User: The target is a DUF2383 domain-containing protein from Bacillaceae.

Target sequence: MENGLEQLEMLLDDTLQIVDHMVVDREYEDMLTSVKNGLLMQRQSVKEMRNTSREEQQIAANFIDENLNKLNEIVQKLESILLDDYQSTTEHRIEQYEQLSLENQMEQTETYHDKIDYLSAVKIRENINRMTEVMLQIRS

Starting minibinder sequence: LAPAARASLARKFERILAWTLALKDQDIEDWEEEHADDEEEDEEAEELFEEFVEFDEDFADNARAFIEALR

The two are predicted to dock like this:
């Protein structure tokens, strides 16, 4: 139980660092903030659970599971949006392939950032899935 | 679980909920400030903002339901 909660807290800390380093377009900052706030609530909940009895932890585990499922939903939405942006930016650059200019080099930089944002969302989703696996161990 | 232990646990999660709601209020104020200068709001941006509010309400609702169940 206590080792599982420690692992869960480490996963939450790692995931929050990924969120803190993401730089997304203005229109997606609200969704990223929602992911961050959900993760902060879970980390604080886990910290409180470490100071509770096993019976209290079993009761609180349902709350954690429900919130992890919700985080999974919003992160999947964010991942899909960032994938679409990455693909759209890449397609635009291909259409301008025959025109070599400084502007094309600047667009390559934007494509690189979109790819990093998308891959960050994928890592966040993978970490949330790992947290769900840890919750199964905590509940057993 | 004893009633006193349930009340103590509920109080802990009420504090967590209050803290999270304060963060949410700040995020909404930041969003409104950043978009206050837009001459014309994008329909896609408005949809994303509404989804943000919906997801945050779901987190708060889950916490309220958990706290209610402890009482």
């Amino acid at each position: 139980m206590e080792n599982g909660l420690e692992q869960l807290e480490m996963l939450l800390d790692d995931t929050l660092q990924i969120v803190d380093h993401m730089v997304v377009d203005r229109e997606y900052e609200d969704m990223l903030t929602s992911v961050k706030n959900g993760l902060l609530m879970q980390r604080q909940s886990v910290k409180e659970m470490r100071n509770t009895s096993r019976e209290e932890q079993q009761i609180a585990a349902n709350f954690i599971d429900e919130n992890l499922n919700k985080l999974n939903e919003i992160v999947q939405k964010l991942e899909s949006i960032l994938l679409d942006d990455y693909q759209s930016t890449t397609e635009h650059r291909i259409e301008q392939y025959e025109q070599l200019s400084l502007e094309n080099q600047m667009e390559q930089t934007e494509t690189y950032h979109d790819k990093i944002d998308y891959l960050s969302a994928v890592k966040i989703r993978e970490n949330i899935n790992r947290m769900t696996e840890v919750m199964l161990q905590i509940r057993s | 679980l004893a009633p006193a232990a349930r009340a103590s646990l509920a109080r802990k999660f009420e504090r967590i909920l209050a803290w999270t709601l304060a963060l949410k209020d700040q995020d909404i104020e930041d969003w409104e400030e950043e978009h206050a200068d837009d001459e014309e709001e994008d329909e896609e941006a408005e949809e994303l903002f509404e989804e943000f509010v919906e997801f945050d309400e779901d987190f708060a609702d889950n916490a309220r339901a958990f706290i209610e169940a402890l009482r």

Model: All structures and binding outcomes here are predictions, with no affinity measurements behind them.

User: How does a candidate with the binder edits Leu23Ser/Asn62Gln fare?

Model: Predicted affinity is lower, so the start remains the running best. Originally, Leu23 in the binder's first helix grazes target Asn37 and Leu40, while Asn62 in its second helix hydrogen-bonds to target Asn67. The candidate cannot be placed reliably on the target, so its contacts are unknown, and neither edit can take the blame alone.

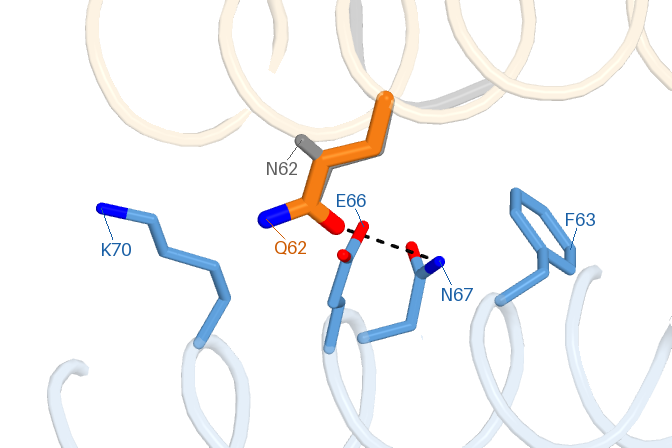
Asn62Gln, with the old side chain in gray, the new one in orange, and target Phe63, Glu66, Asn67 and Lys70 in blue. In every panel, a dashed line is a polar contact in that particular model; only those that persist from model to model count as bonds in the text.

User: What about Glu34Tyr?

Model: Predicted affinity is about the same, and the edit is set aside. Binder Glu34, late in the first helix, makes a backbone hydrogen bond to target Arg26 but lies near the like-charged target Glu29. Tyrosine removes that charge and rests against Arg26. Binder Asp42 now approaches target Glu27, however, so one repulsion may replace another.

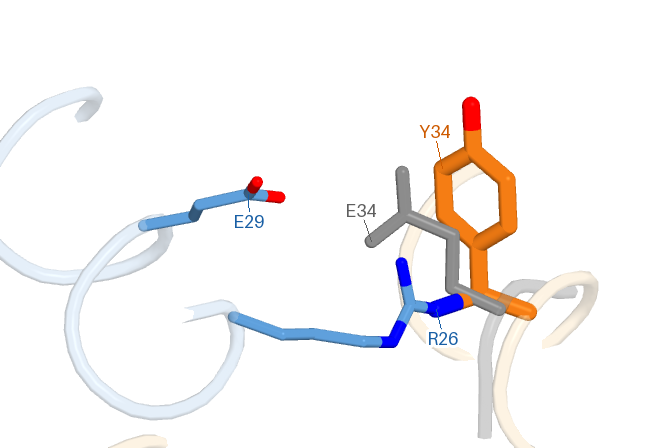
Glu34Tyr beside target Arg26 and Glu29.

User: What does Trp31Tyr do?

Model: It leaves predicted affinity essentially unchanged, so tryptophan stays. Binder Trp31, in the first helix, lies against target Asp30 and hydrogen-bonds to it, whereas the smaller tyrosine hardly reaches it. That interaction appears to contribute little.

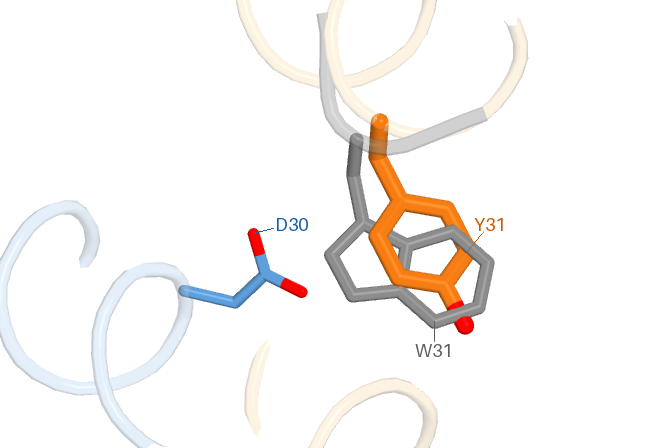
Trp31Tyr near target Asp30.

User: And Trp19Tyr?

Model: This is a predicted gain, and the candidate becomes the running best. Binder Trp19, midway along the first helix, sits against target Leu40 and Gln44. Tyrosine keeps those neighbors and adds target Met41, suggesting that the smaller ring fits this largely nonpolar patch better.

Elsewhere, binder Ala5 and Leu9 take over from Leu1 against target Glu56 and Ile59. Binder Leu1 also loses its backbone hydrogen bond to target Glu55, while binder Lys12 gains one to the backbone of target Glu48.

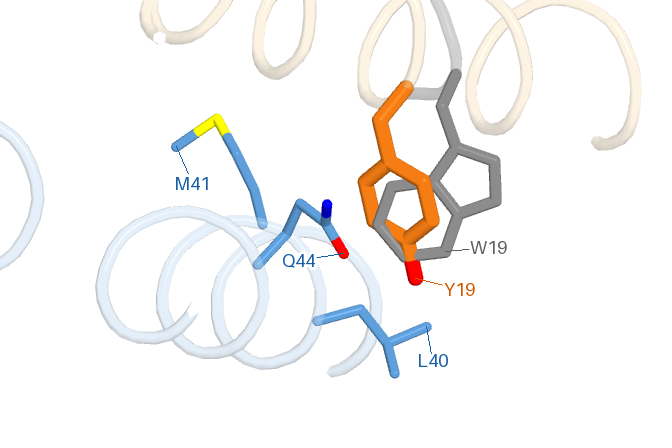
Trp19Tyr with target Leu40, Met41 and Gln44.

User: What happens with Asp56Tyr?

Model: Predicted affinity is higher, and Tyr56 joins Tyr19 in the running best. Binder Asp56, in the second helix, only brushes target Ser34 and Asn37. Tyrosine hydrogen-bonds to Asn37 and packs against both it and target Met41. A long aromatic side chain with a polar tip plausibly suits this mixed surface better than a short, charged one. Binder Leu23 also trades target Leu40 for Met41, and binder Phe52 reaches target Ile74.

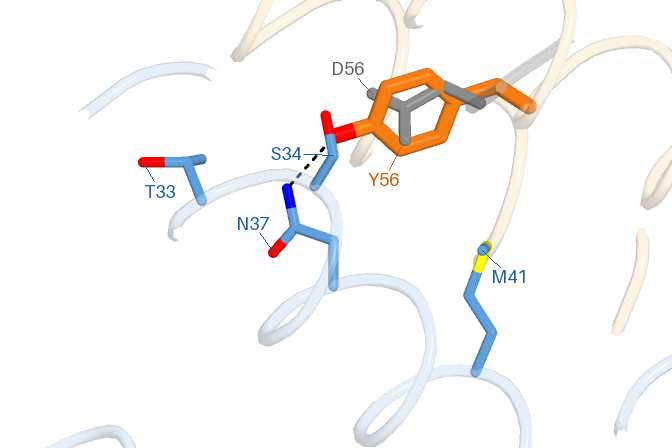
Asp56Tyr among target Thr33, Ser34, Asn37 and Met41.

User: How does Phe13Tyr compare?

Model: It brings a predicted loss and is dropped. Binder Phe13, in the first helix, nestles against target Met49 and Phe63. Tyrosine keeps Phe63 but exchanges Met49 for target Ala60, and binder Lys12 and Arg15 lose interactions with target Glu48. The added hydroxyl may be hard to accommodate in this hydrophobic spot.

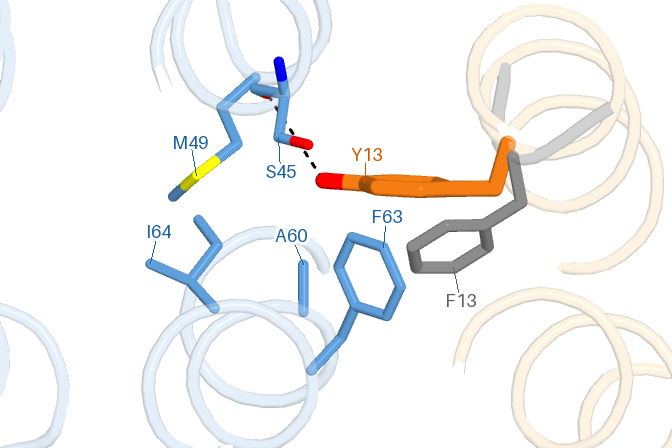
Phe13Tyr with target Ser45, Met49, Ala60, Phe63 and Ile64.

User: What about Leu23Ser on its own?

Model: The predicted loss is large, so leucine stays. Binder Leu23 covers target Asn37 and Met41, while serine makes no lasting contact. A new hydrogen bond from binder Asp27 to target Asn37 does not compensate. The small polar side chain probably leaves a gap in the packing around Met41. This edit may also account for the Leu23Ser/Asn62Gln result, though Asn62Gln is not tested alone.

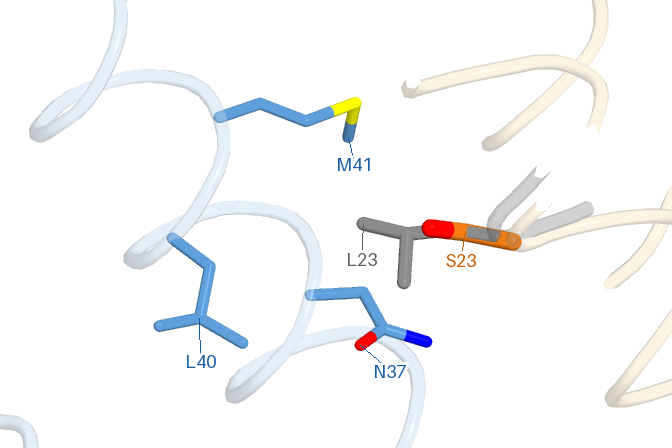
Leu23Ser facing target Asn37, Leu40 and Met41.

User: What comes of Ile16Leu?

Model: Predicted affinity is lower, and the running best stands. Binder Ile16, in the first helix, touches target Ser45, Glu48 and Phe63; leucine swaps Glu48 for target Gln44. Farther away, binder Leu9 leaves target Ile59, and binder Glu34 loses its salt bridge to target Arg26. Since the two side chains are equal in size, the position of the branch seems to matter.

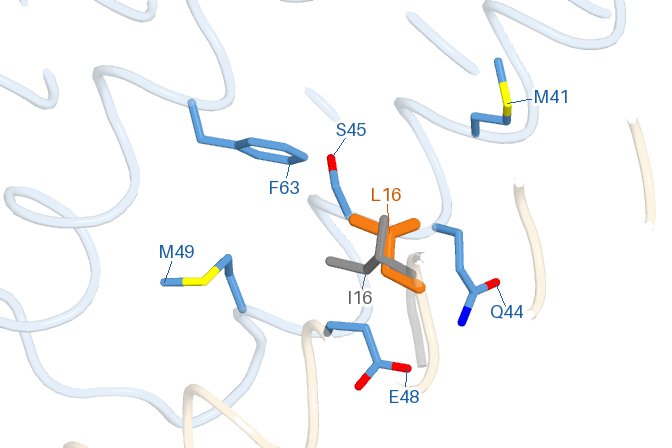
Ile16Leu amid target residues including Gln44, Ser45, Glu48 and Phe63.

User: And Phe66Ile?

Model: Predicted affinity holds steady, and the edit is not kept. Binder Phe66, late in the second helix, spans target Ile59, Asn62 and Phe63, while isoleucine reaches only Phe63. That hydrophobic contact may be enough, or a new salt bridge from binder Asp58 to target Lys70 may help offset the reduced packing.

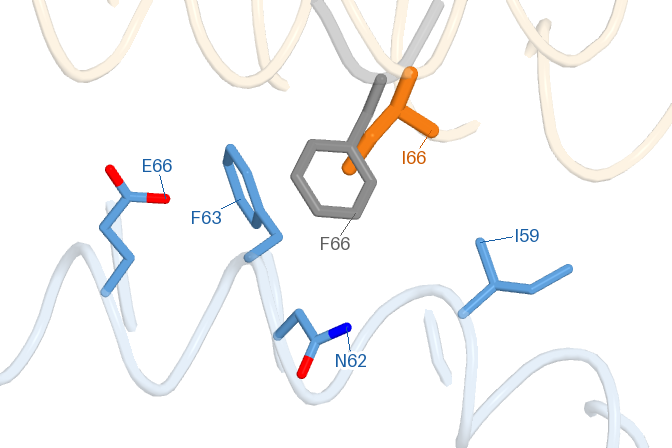
Phe66Ile beside target Ile59, Asn62, Phe63 and Glu66.

User: How does the Ala5Leu/Phe13Trp candidate do?

Model: It shows a predicted loss, so neither edit carries forward. Near the binder's amino terminus, Leu5 leans on target Glu56, which alanine only skims. Binder Trp13 keeps target Met49 and Phe63 and adds Glu48 and Ala60. However, binder Leu9 loses target Met49 and Ile59, and binder Lys12 loses its hydrogen bond to the target backbone. A bulkier ring may displace its neighbors, which would fit Phe13Tyr too, but the paired edits cannot be separated.

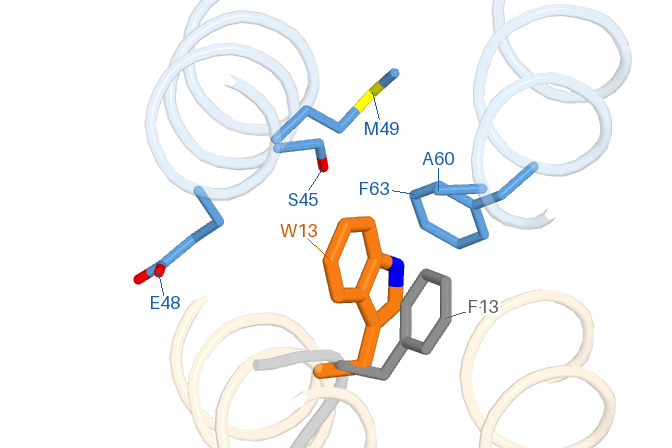
Phe13Trp with target Ser45, Glu48, Met49, Ala60 and Phe63.

User: What is the effect of Phe55Gln/Asp58Thr?

Model: There is no clear change in predicted affinity, and the pair is set aside. In the second helix, binder Phe55 contacts target Ser34, Gly38, Met41, Lys70, Leu71 and Ile74. Glutamine retains Met41, Lys70 and Ile74 and hydrogen-bonds to the side chain and backbone of Ser34, perhaps making up for lost packing. Binder Asp58 rests on target Lys70, whereas threonine only grazes Lys70 and target Asn67.

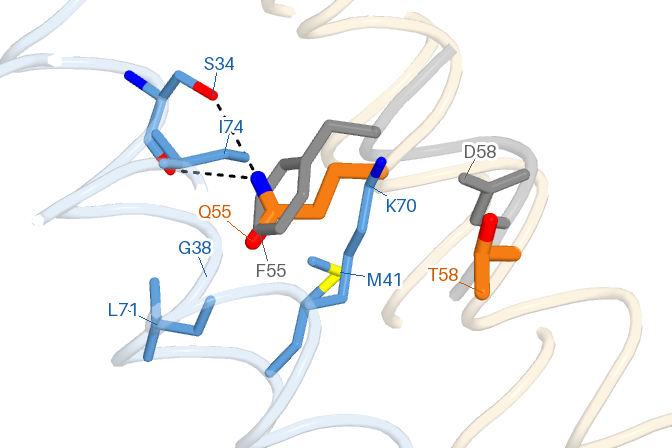
Phe55Gln/Asp58Thr with target Ser34, Gly38, Met41, Lys70, Leu71 and Ile74.

User: What about Lys12Arg?

Model: Predicted affinity is much the same, so lysine stays. At this first-helix position, either residue hydrogen-bonds to the backbone of target Glu48 and lies along target Glu48, Met49 and Thr52. Both are long and positively charged, and they seem to do the same job.

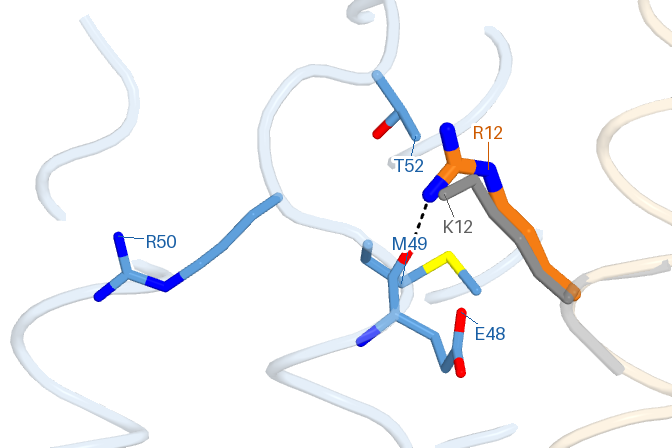
Lys12Arg near target Glu48, Met49, Arg50 and Thr52.

User: And Ala63Val?

Model: The edit is neutral for predicted affinity and is not retained. Alanine and valine both meet target Phe63 from the binder's second helix. Contacts elsewhere shift both ways: binder Phe13 gains target Ile59, for example, while binder Phe59 loses target Gln42. The extra bulk appears to be tolerated without adding anything.

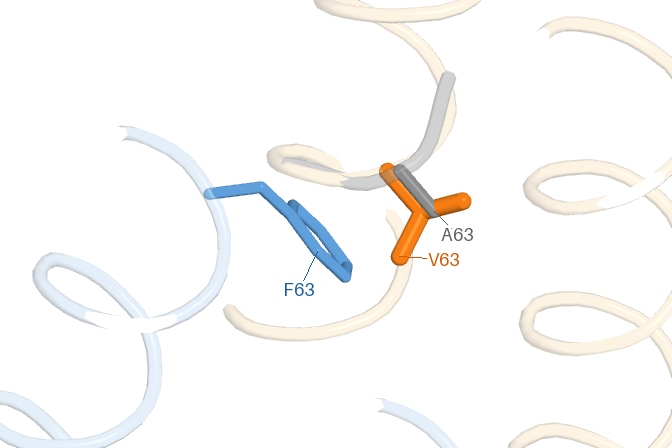
Binder Ala63Val against target Phe63.

User: How does Asp27Phe/Phe52Leu fare?

Model: It gives a predicted gain, and both edits enter the running best. In the first helix, binder Asp27 has only glancing contact with target Thr33, Ser34 and Asn37, whereas phenylalanine settles against target Asp30. In the second, binder Leu52 keeps the contacts of Phe52 with target Asp30, Met31 and Ile74 but gives up Ser34, which binder Tyr56 now touches and hydrogen-bonds to.

Removing a negative charge near Asp30 could help, as could making room for Tyr56. Neither edit is tested alone, so the credit belongs to the pair.

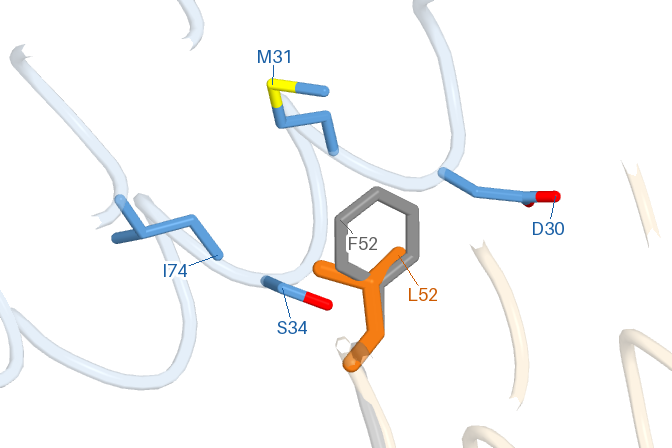
Phe52Leu among target Asp30, Met31, Ser34 and Ile74.

User: What does Trp31Tyr do on this background?

Model: Predicted affinity again hardly moves, and tryptophan remains. This time binder Trp31 scarcely reaches target Asp30 and tyrosine packs against it, reversing the earlier pattern. Closer contact from this position seems to matter little in either setting.

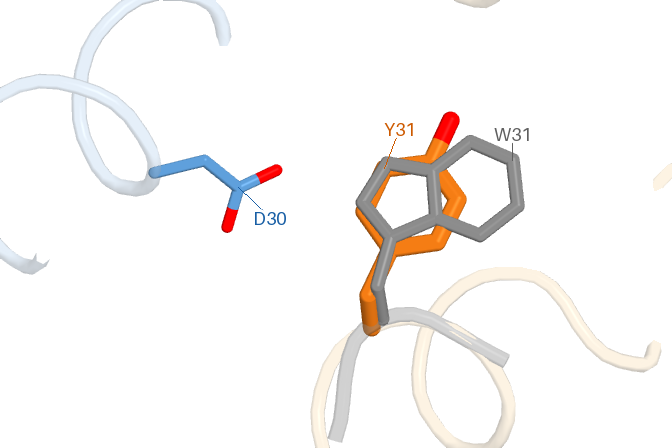
Trp31Tyr alongside target Asp30.

User: What happens with Glu51Gly?

Model: Predicted affinity stays level, and the edit is left out. Binder Glu51, in the second helix, lies against target Lys77 and forms a salt bridge with it; glycine has no persistent contact. The contacts do not explain the lack of a penalty, though salt bridges exposed to water often contribute little.

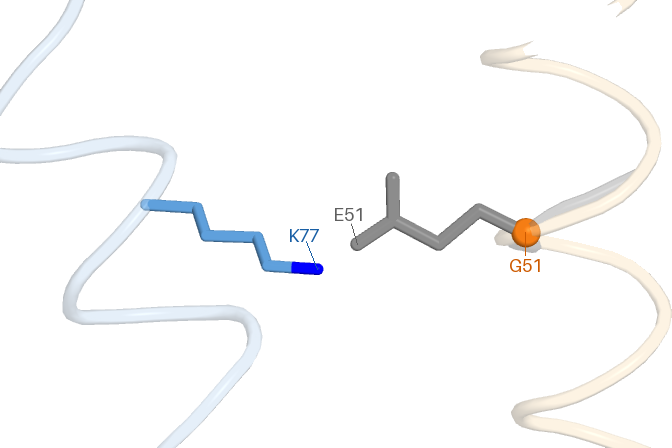
Glu51Gly near target Lys77.

User: And Glu34Gln?

Model: Neither a predicted gain nor a loss emerges, so glutamate stays. Binder Glu34 forms a salt bridge with target Arg26, while neutral glutamine only brushes target Arg26, Glu29 and Asp30. Attraction to the arginine may be roughly balanced by repulsion from the nearby acids, which would also fit Glu34Tyr.

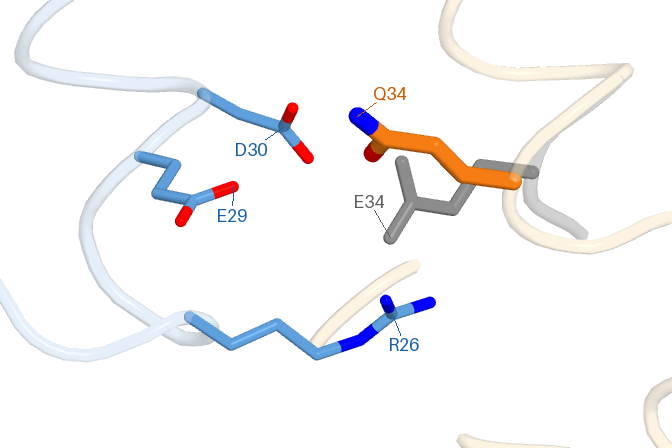
Glu34Gln with target Arg26, Glu29 and Asp30.

User: How does Leu9Phe/Phe59Leu compare?

Model: Predicted affinity is similar, and the running best is unchanged. In the first helix, binder Leu9 contacts target Met49, Glu56 and Ile59; phenylalanine keeps Glu56 and otherwise shifts to target Thr52 and Ala60. In the second, binder Leu59 retains target Met41 and Asn67 but loses the contact Phe59 makes with target Gln42. The packing seems to be redistributed, although opposing effects of the two edits cannot be excluded.

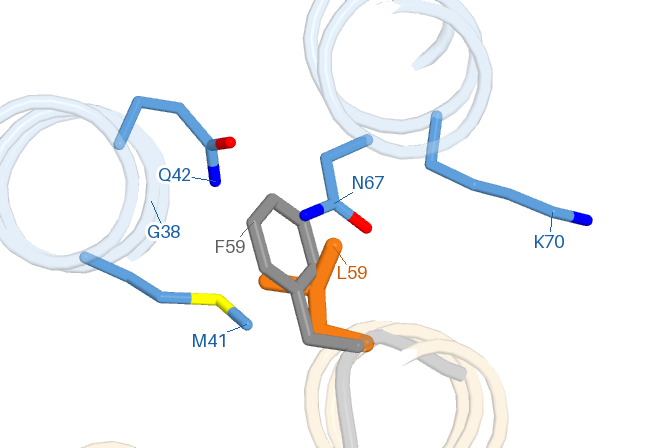
Phe59Leu beside target Gly38, Met41, Gln42, Asn67 and Lys70.

User: Which candidate is best overall?

Model: The one carrying Trp19Tyr/Asp27Phe/Phe52Leu/Asp56Tyr. Its predicted affinity is far higher than that of the start, and its interface is modelled with confidence.

Final sequence: LAPAARASLARKFERILAYTLALKDQFIEDWEEEHADDEEEDEEAEELFEELVEFYEDFADNARAFIEALR

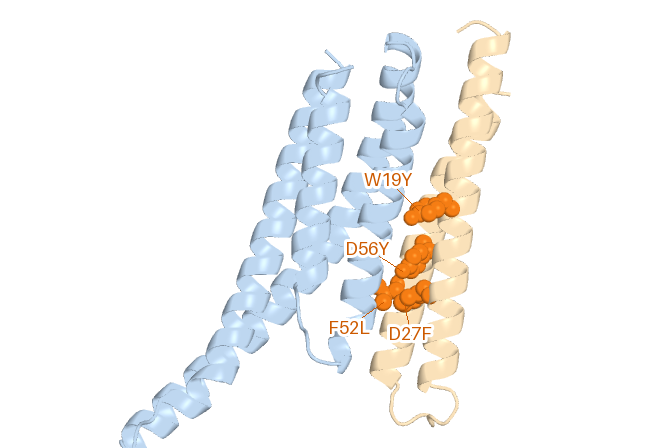
The whole final complex, with the target in pale blue, the binder in pale orange and side chains that differ from the start as orange spheres.

User: What does this target want from a binder?

Model: The predictions favor close packing around target Asn37 and Met41. On the binder, that means tyrosine at 19, leucine at 23, and tyrosine at 56, where it can hydrogen-bond to target Ser34 and Asn37. Toward target Asp30 and Met31, they favor binder Phe27 and Leu52 together. Around target Met49 and Phe63, they prefer hydrophobic side chains of a particular shape, binder Phe13 and Ile16.

They argue most strongly against serine at binder position 23, and also against tyrosine at 13, leucine at 16 and the Ala5Leu/Phe13Trp pair. The substitutions tried at binder positions 12, 31, 34, 51, 63 and 66 are tolerated, as are the pairs at 55/58 and 9/59. For predicted affinity, a good fit against the target's hydrophobic patches appears to matter more than salt bridges to its Arg26 or Lys77.